Engineer: The target is an Lrp/AsnC family transcriptional regulator from Chloroflexota.

Target sequence: MTAVVRSPFDPPRESPVDEIDLGIIAQLQYDGRKPYTQIAEELGVTEATVRRRVNEMIRAGILQVVGIVEPFQLGIQAPAIIGVSVQPALLNQAAEQIAEFDEVSYLLMTSGGFDLLVEVMCRDMDDLARFISERLGQVPGVQRTETFLILHTYKLSYRWGAPQRMPSAGRPSE

Starting nanobody, numbered sequentially along the chain: QVQLVESGGGLVQAGGSLRLSCAASGSIFNVLQMGWYRQAPGKQRELVAAIISSGNIRYADSVKGRFTLSRDNAKNTVYLQMNSLKPEDTAVYYCNVLTNVLYWGQGTQVTVSS

Backbone model:
């Protein structure tokens, strides 16, 4: 499957989601555990509608509902971001292969000094070295890797689309 | 920039020994791993032996007990003592140095005749 490379200069596309979908997204970005019944009440729709829309958005790849975990709290000792330079003719093939590695949590094609940025969650430095030397470094077209070992996580948040303040939704159950 | 100089390869009879060395020079900072990988024709490059910064050494199962990796930190040099060589050890042996950047040597041929 060939990935579409987006440009900030592409014209805007018609939205694949409506106002109900946007309302659901905003609430789940703020609190992924929010019951569908409460979302339905706030949007003036049925719980069945919310459930159907969420399933449709997940199937379409618009929405993921996941727990986000701080890696150092789970004993992940070598989280890293790796810059990768790739022969231009092999860039898409390399990205597709790298995306298949279970260690890779985030993979981006960027306009900066590297062709790809690869986020990996390795248990320790031995696993990181093994991944770089024996997995990533074996991908055809990869010319250079540069590792940015993560020393501390200051912020881990994907609430960029949530409403500024939600009644009760943003308060964790104590 | 890191430069790697490999030596010690060659032709040897089965059961024989070779000692490979790899000297790293240049701007060597924060070495994560040093070691040896090998690639036989038509195969992927595979681990032979590597030492990470903690001092832990990994060996491929196929070489355990026969090969010994050692390091001279003062010279930034890693050595591979290869004993009881077998024809299946025939490959190009590559020095590996991993800092924040992955470096490979040019490779040295090891050929083990039966």
């Amino acid at each position: 499957m060939t990935a579409v490379v987006r440009s900030p200069f592409d014209p805007p596309r018609e939205s694949p989601v409506d106002e109900i979908d946007l309302g659901i997204i905003a609430q789940l970005q703020y609190d992924g555990r929010k019951p569908y019944t409460q979302i339905a009440e706030e949007l003036g729709v049925t719980e069945a509608t919310v459930r159907r829309r969420v399933n449709e958005m997940i199937r379409a790849g618009i929405l993921q509902v996941v727990g986000i975990v701080e890696p150092f709290q789970l004993g992940i000792q070598a989280p890293a971001i790796i810059g990768v330079s790739v022969q231009p003719a092999l860039l898409n093939q390399a990205a597709e292969q790298i995306a298949e590695f279970d260690e890779v949590s985030y993979l981006l094609m960027t306009s900066g000094g590297f062709d790809l940025l690869v986020e990996v969650m390795c248990r320790d430095m031995d696993d990181l070295a093994r991944f770089i030397s024996e997995r990533l470094g074996q991908v055809p077209g990869v010319q250079r890797t540069e590792t940015f070992l993560i020393l501390h996580t200051y912020k881990l948040s994907y609430r960029w689309g949530a409403p500024q303040r939600m009644p009760s939704a943003g308060r964790p159950s104590e | 920039q890191v430069q790697l100089v490999e030596s010690g390869g060659g032709l040897v009879q089965a059961g024989g020994s070779l000692r490979l060395s790899c000297a790293a020079s240049g701007s060597i900072f924060n070495v994560l791993q040093m070691g040896w990988y090998r690639q036989a024709p038509g195969k992927q490059r595979e681990l032979v032996a590597a030492i990470i910064s903690s001092g832990n050494i990994r060996y491929a199962d196929s070489v355990k007990g026969r090969f010994t990796l050692s390091r001279d930190n003062a010279k930034n040099t890693v050595y591979l003592q290869m004993n009881s060589l077998k024809p299946e050890d025939t490959a190009v042996y590559y020095c590996n140095v991993l800092t924040n950047v992955l470096y490979w040597g040019q490779g040295t041929q090891v050929t083990v005749s039966s």

Analyst: All structures and effects here are computed predictions, and none is confirmed by experiment.

Engineer: Should the nanobody's V101T mutant bind worse than the parent, our starting design?

Analyst: Yes, it is predicted to bind worse. V101, in CDR3, rests against the target's strand residues R144 and E146, and the mutant has no reliable pose. Threonine is similar in size, so its polar hydroxyl may be the problem.

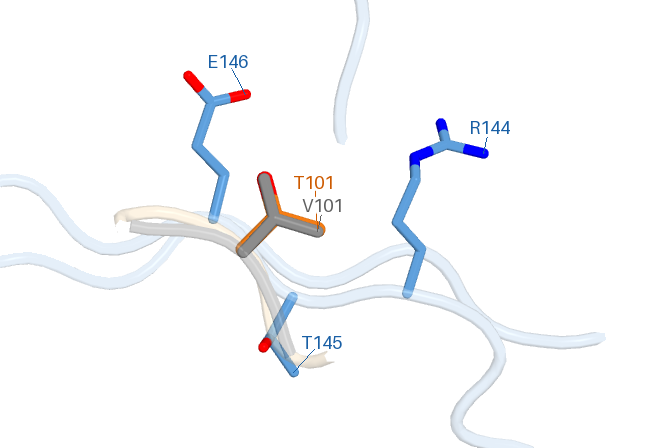
V101T beside target R144, T145 and E146, with the old side chain gray, the new one orange and the target's residues blue. The close-ups each come from a single predicted structure, whose polar contacts are dashed; some don't hold up in repeat predictions, and the text doesn't count them.

Engineer: Is L32F/N100G enhancing, neutral or detrimental?

Analyst: Strongly detrimental, by prediction. In CDR1, L32 touches target M125 and A129, while CDR3's N100 hydrogen-bonds to target E146 and pairs backbones with T147. No dependable pose remains, and either the bulkier ring or the flexible glycine could be responsible.

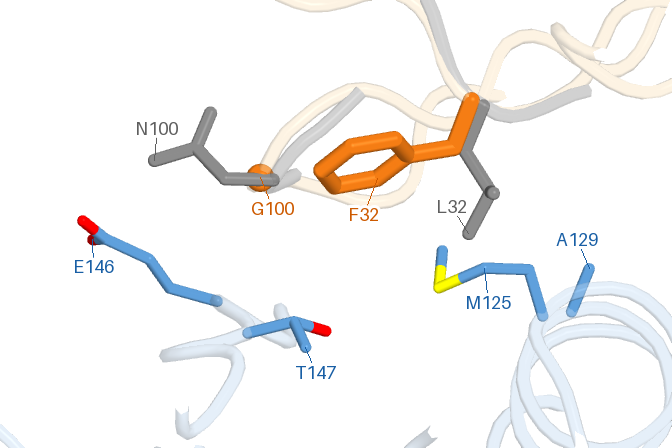
L32F/N100G with target M125, A129, E146 and T147.

Engineer: Does I52V give better affinity than the parent?

Analyst: No, much poorer predicted affinity. I52, in CDR2, lies against D126 on a target helix. Valine is a carbon smaller and may not reach, though the placement is too uncertain to tell.

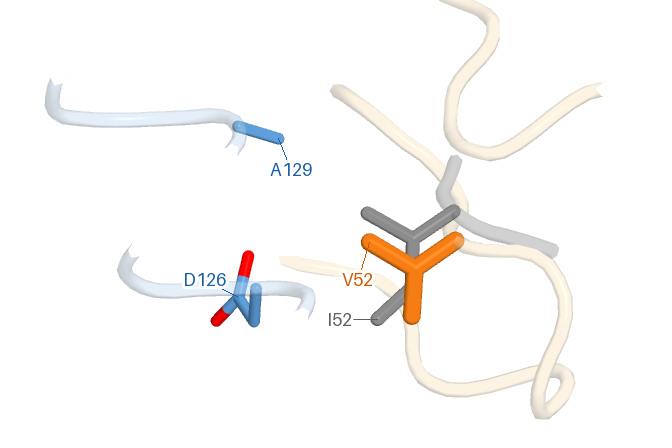
I52V with target D126 and A129.

Engineer: Should Q33S bind worse?

Analyst: Yes, it is expected to bind far worse. CDR1's Q33 touches target A129 and hydrogen-bonds to S133. The mutant finds no settled position, perhaps because serine is too short to do both.

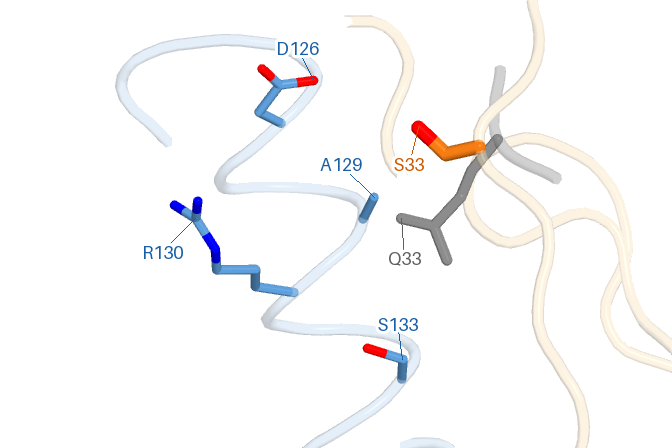
Q33S with target A129, R130 and S133.

Engineer: How would you classify R58K?

Analyst: As heavily detrimental in the prediction. CDR2's R58 forms salt bridges with target D126 and E134 while lying against the like-charged R130. Lysine keeps the charge but gives no trustworthy pose, suggesting that arginine's broad, flat guanidinium group matters.

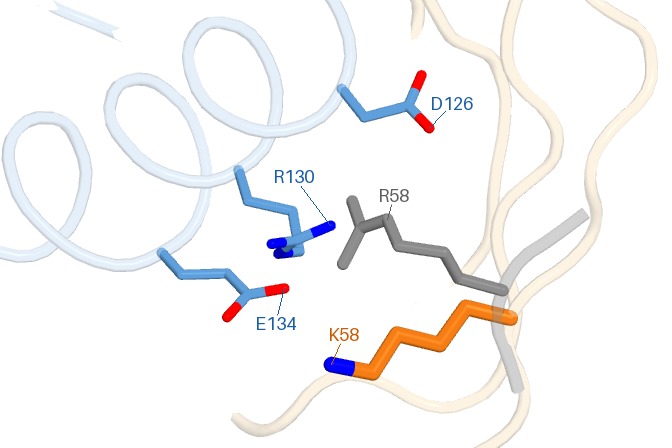
R58K with target D126, R130 and E134.

Engineer: Does I52E/L102H improve affinity?

Analyst: No, predicted affinity is about equal, and the parent stays. E52 gains a salt bridge to target R130 but sits near the like-charged D126, which now hydrogen-bonds with the binder's S53 and S54. In CDR3, L102 touched target I132 and paired backbones with T145, whereas histidine only grazes them. The binder's Y37 also loses target E134, so gains and losses may cancel.

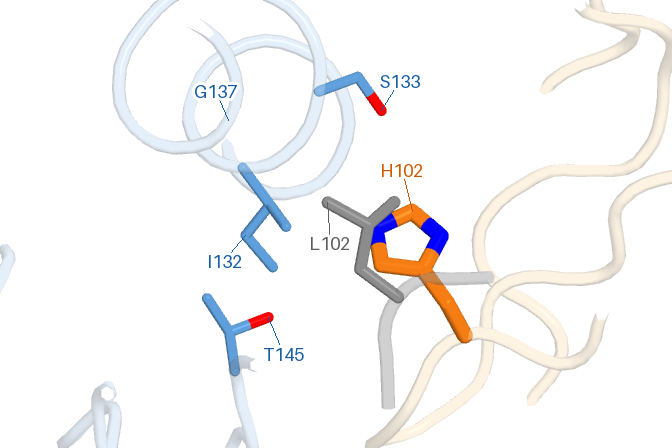
L102H with target I132, S133 and T145.

Engineer: Should L98F bind worse than the parent?

Analyst: Yes, far worse, as modelled. CDR3's L98 nestles against the target's nonpolar A129 and I132. Phenylalanine is hydrophobic too, but yields no credible pose, so its rigid ring may not fit.

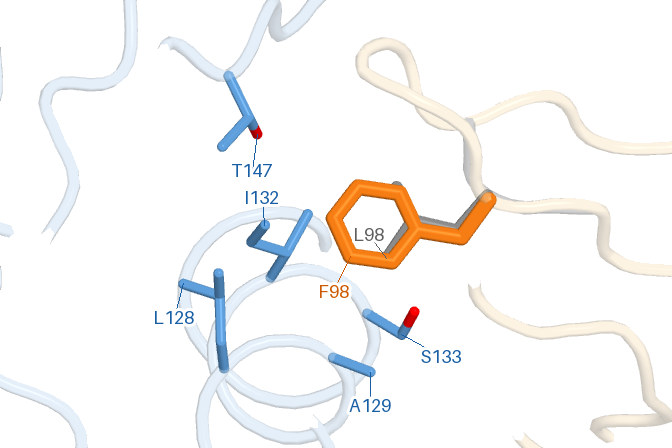
L98F laid onto the parent's pose, with target A129 and I132.

Engineer: Where does I52A/R58K fall: enhancing, neutral or detrimental?

Analyst: It is predicted to be severely detrimental. Both edits alter side chains that meet target D126, and the pose becomes uncertain. R58K was already damaging alone, so alanine's share is unknown.

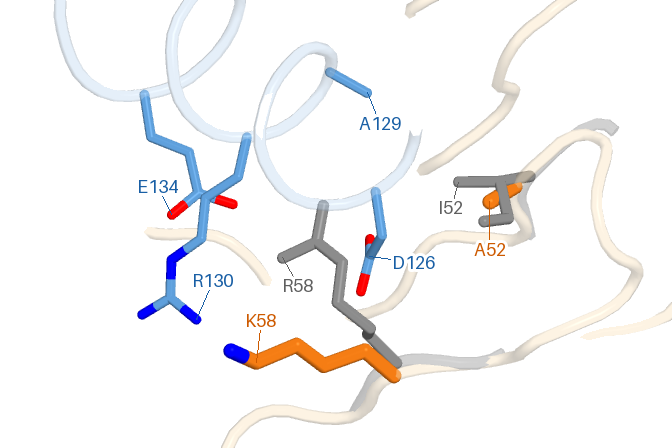
I52A/R58K laid onto the parent's pose, with target D126, R130 and E134.

Engineer: Is affinity better with L98Y/N100L?

Analyst: No, computed affinity is much poorer, without a reliable pose. Tyrosine puts another ring where leucine met target A129 and I132, and L100 cannot make asparagine's side-chain hydrogen bond to E146. Either could be costly.

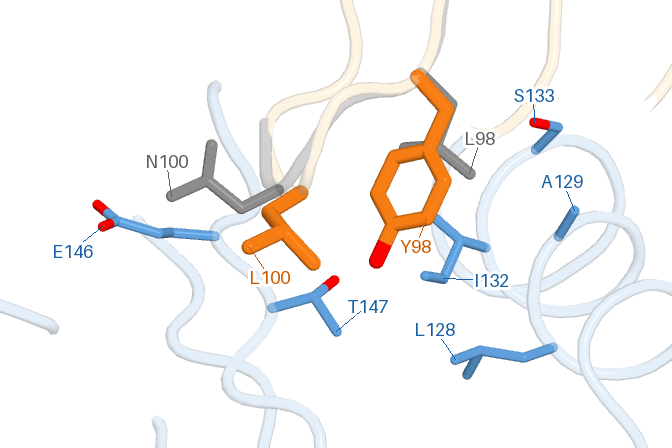
L98Y/N100L laid onto the parent's pose, with target A129, I132, E146 and T147.

Engineer: Would L32M/V101L bind worse?

Analyst: Yes, it is expected to be far worse. Both stay nonpolar, yet the mutant has no stable placement. Shape may matter where the parent meets target M125, A129, R144 and E146, but the edits cannot be separated.

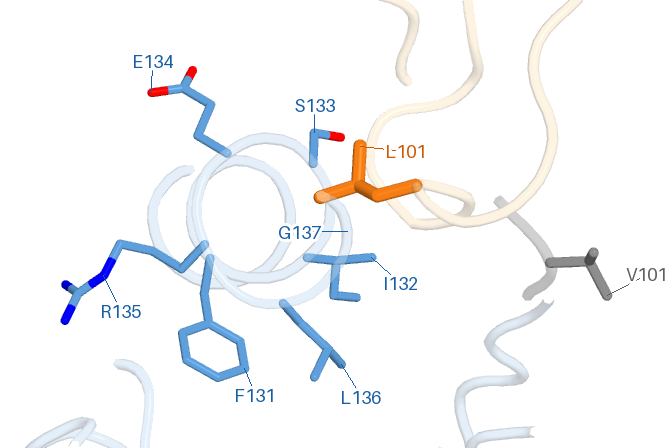
V101L laid onto the parent's pose, with target I132, L136 and G137.

Engineer: What class does Q33H/V101F belong in?

Analyst: Detrimental, by a large predicted margin. Rings replace both the flexible glutamine bonded to target S133 and the compact valine on the target's strand. With no dependable pose, neither can be singled out.

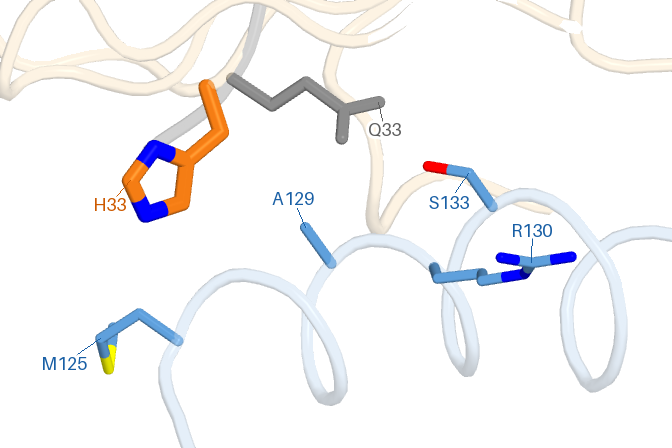
Q33H laid onto the parent's pose, with target A129, R130 and S133.

Engineer: Does Q33E give better affinity?

Analyst: Yes, better predicted affinity, and it becomes the parent. Glutamate matches glutamine's reach, keeping the contact with target A129 and the hydrogen bond to S133. In the binder's framework, Y37 moves its hydrogen bond to the backbone of target E134, and R45 gains one to Q138. E33 shows no salt bridge, so the contacts only partly explain the gain.

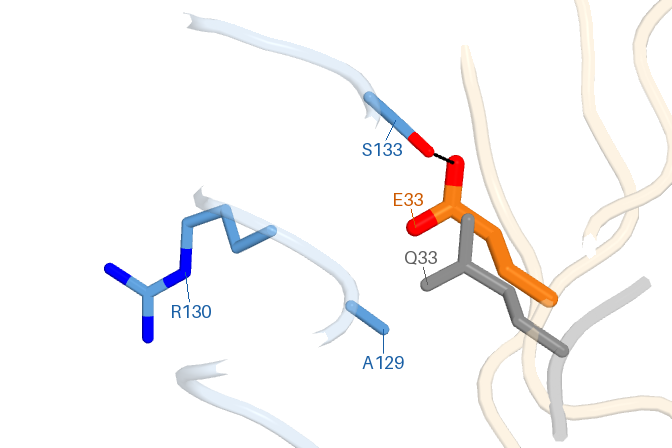
Q33E with target A129, R130 and S133.

Engineer: Should L32Y/V101W bind worse than this new parent?

Analyst: Yes, the prediction is far worse, with no convincing pose. L32 touched target M125, and V101 touched R144 and E146. Large aromatics may crowd either site.

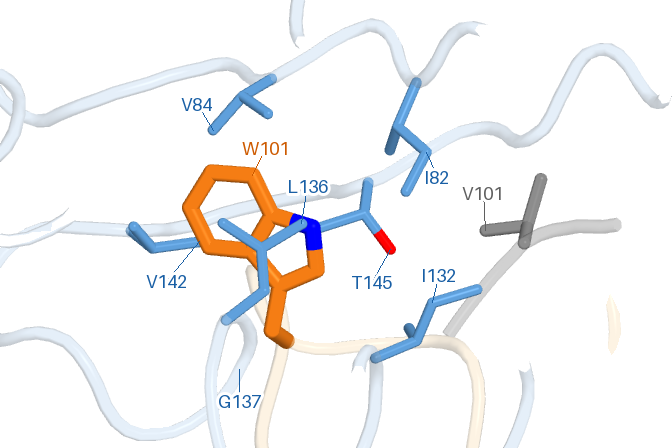
V101W laid onto the parent's pose, with target I132, L136 and T145.

Engineer: How do you classify I52Y?

Analyst: Detrimental, as computed. Tyrosine leaves target D126 to lie on A129 and R130 and hydrogen-bond with S133 and E134. But the pose shifts: binder L32 loses M125, E33 loses its bond to S133, and Y37 its bond to the E134 backbone. Those losses seem to outweigh the new contacts.

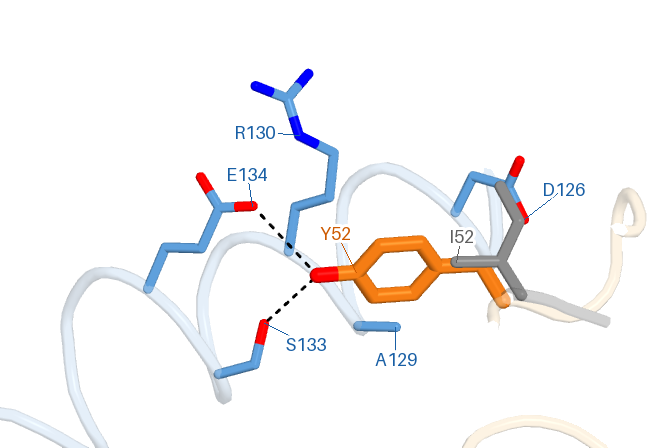
I52Y with target A129, R130, S133 and E134.

Engineer: Does L98S raise affinity?

Analyst: No, predicted affinity is far poorer. Serine hardly reaches target I132 and S133, giving up leucine's packing against A129 and I132. Together with L98F, this suggests the spot suits a medium-sized aliphatic side chain.

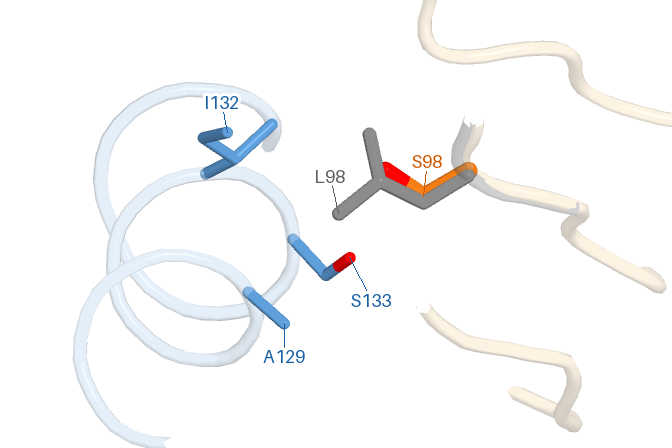
L98S with target A129, I132 and S133.

Engineer: Should I52Y/N96M bind worse?

Analyst: No, it is predicted to bind better, and it becomes the parent. Y52 now spreads over target D126, A129 and R130. In CDR3, N96 only brushed target S133, while methionine packs against it. Binder Y37 and N56 gain hydrogen bonds to S133 and D126 respectively, although L102 loses I132. Since I52Y alone was worse, N96M makes the difference here, perhaps by seating the binder so that the ring fits. Its effect without Y52 is unknown.

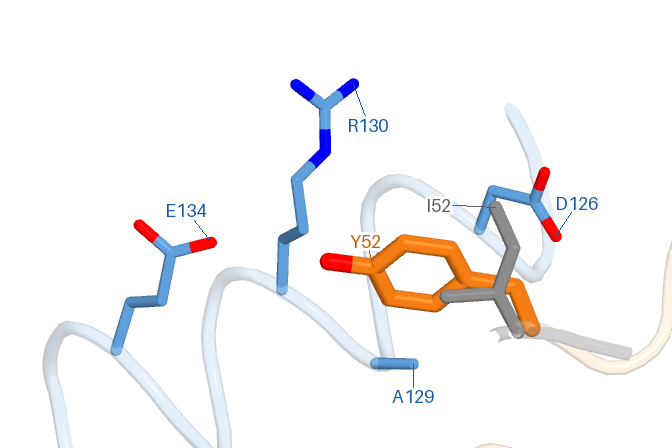
I52Y with target D126, A129 and R130.

Engineer: Is R58W enhancing, neutral or detrimental?

Analyst: The prediction is detrimental. In this parent, R58 lies against target R130 and forms a salt bridge with E134, which the uncharged tryptophan only skims. Binder Y37 also loses its hydrogen bonds to S133 and E134. Removing the repulsion with R130 apparently does not compensate.

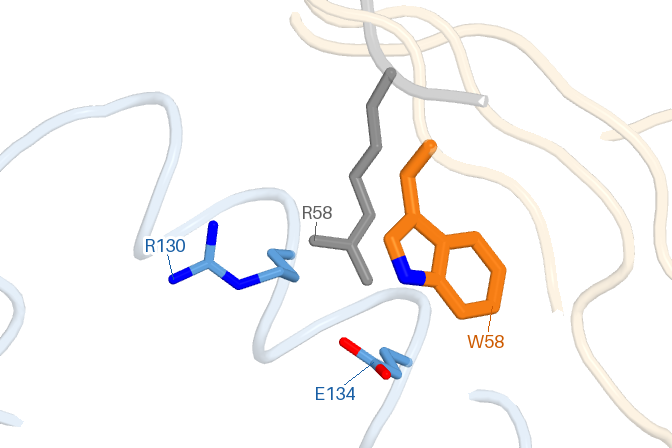
R58W with target R130 and E134.

Engineer: Does L102F give better affinity than the parent?

Analyst: No, poorer modelled affinity. The ring reaches target I132 and S133, but the backbone hydrogen bond to T145 disappears, and binder Y37 loses contacts with S133 and E134. The added packing seems to come at the cost of the surrounding fit.

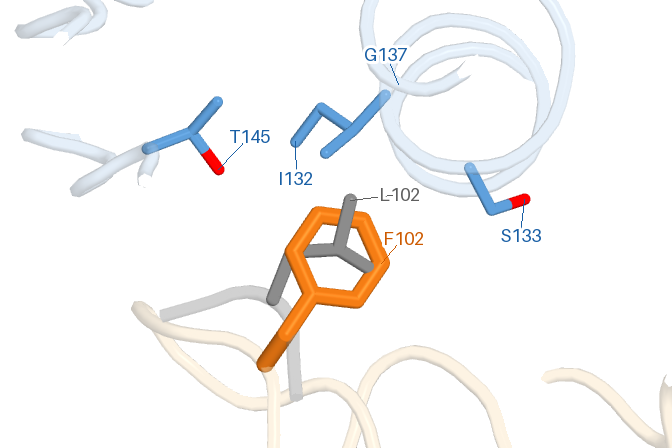
L102F with target I132, S133 and T145.

Engineer: Which design is best overall?

Analyst: Q33E/I52Y/N96M. It is predicted to bind far better than the start, with moderate confidence in its interface.

Its sequence is: QVQLVESGGGLVQAGGSLRLSCAASGSIFNVLEMGWYRQAPGKQRELVAAIYSSGNIRYADSVKGRFTLSRDNAKNTVYLQMNSLKPEDTAVYYCMVLTNVLYWGQGTQVTVSS

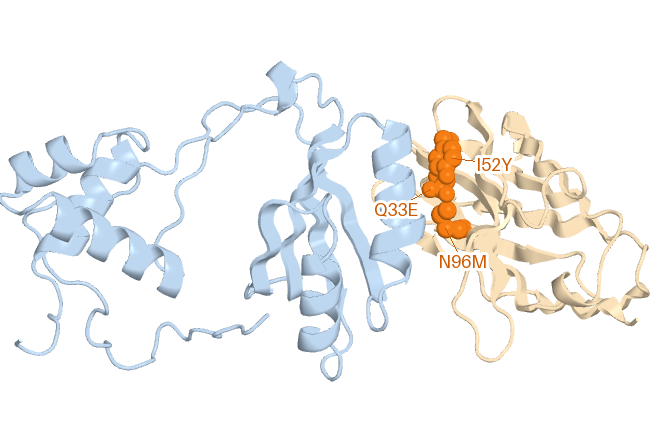
The whole final complex, with the target pale blue, the binder pale orange and the side chains that differ from the start as orange spheres.

Engineer: What does this target want from a binder?

Analyst: The predictions favor covering the target's helical face from M125 to E134 while pairing backbones with its neighboring strand. On the helix, they favor binder glutamate at 33 bonding to S133, arginine at 58 bridging to E134, and leucine at 98 against A129 and I132. Tyrosine at 52 is favored when accompanied by methionine at 96. The binder's L32 meets M125, S54 and N56 bond to D126, and framework Y37 and R45 hold the stretch from S133 to Q138. Along the strand, binder N100 and L102 pair with T147 and T145, with V101 resting on E146.

The predictions argue against shortening 33, 52 or 98, replacing R58 with lysine or tryptophan, putting threonine at 101, and putting phenylalanine at 98 or 102. Larger residues at 32 and 101 also fare badly, though they appear only in combined edits. New contacts are not enough here, since several mutants that add them while loosening Y37's hold on the helix are predicted to bind no better, or worse.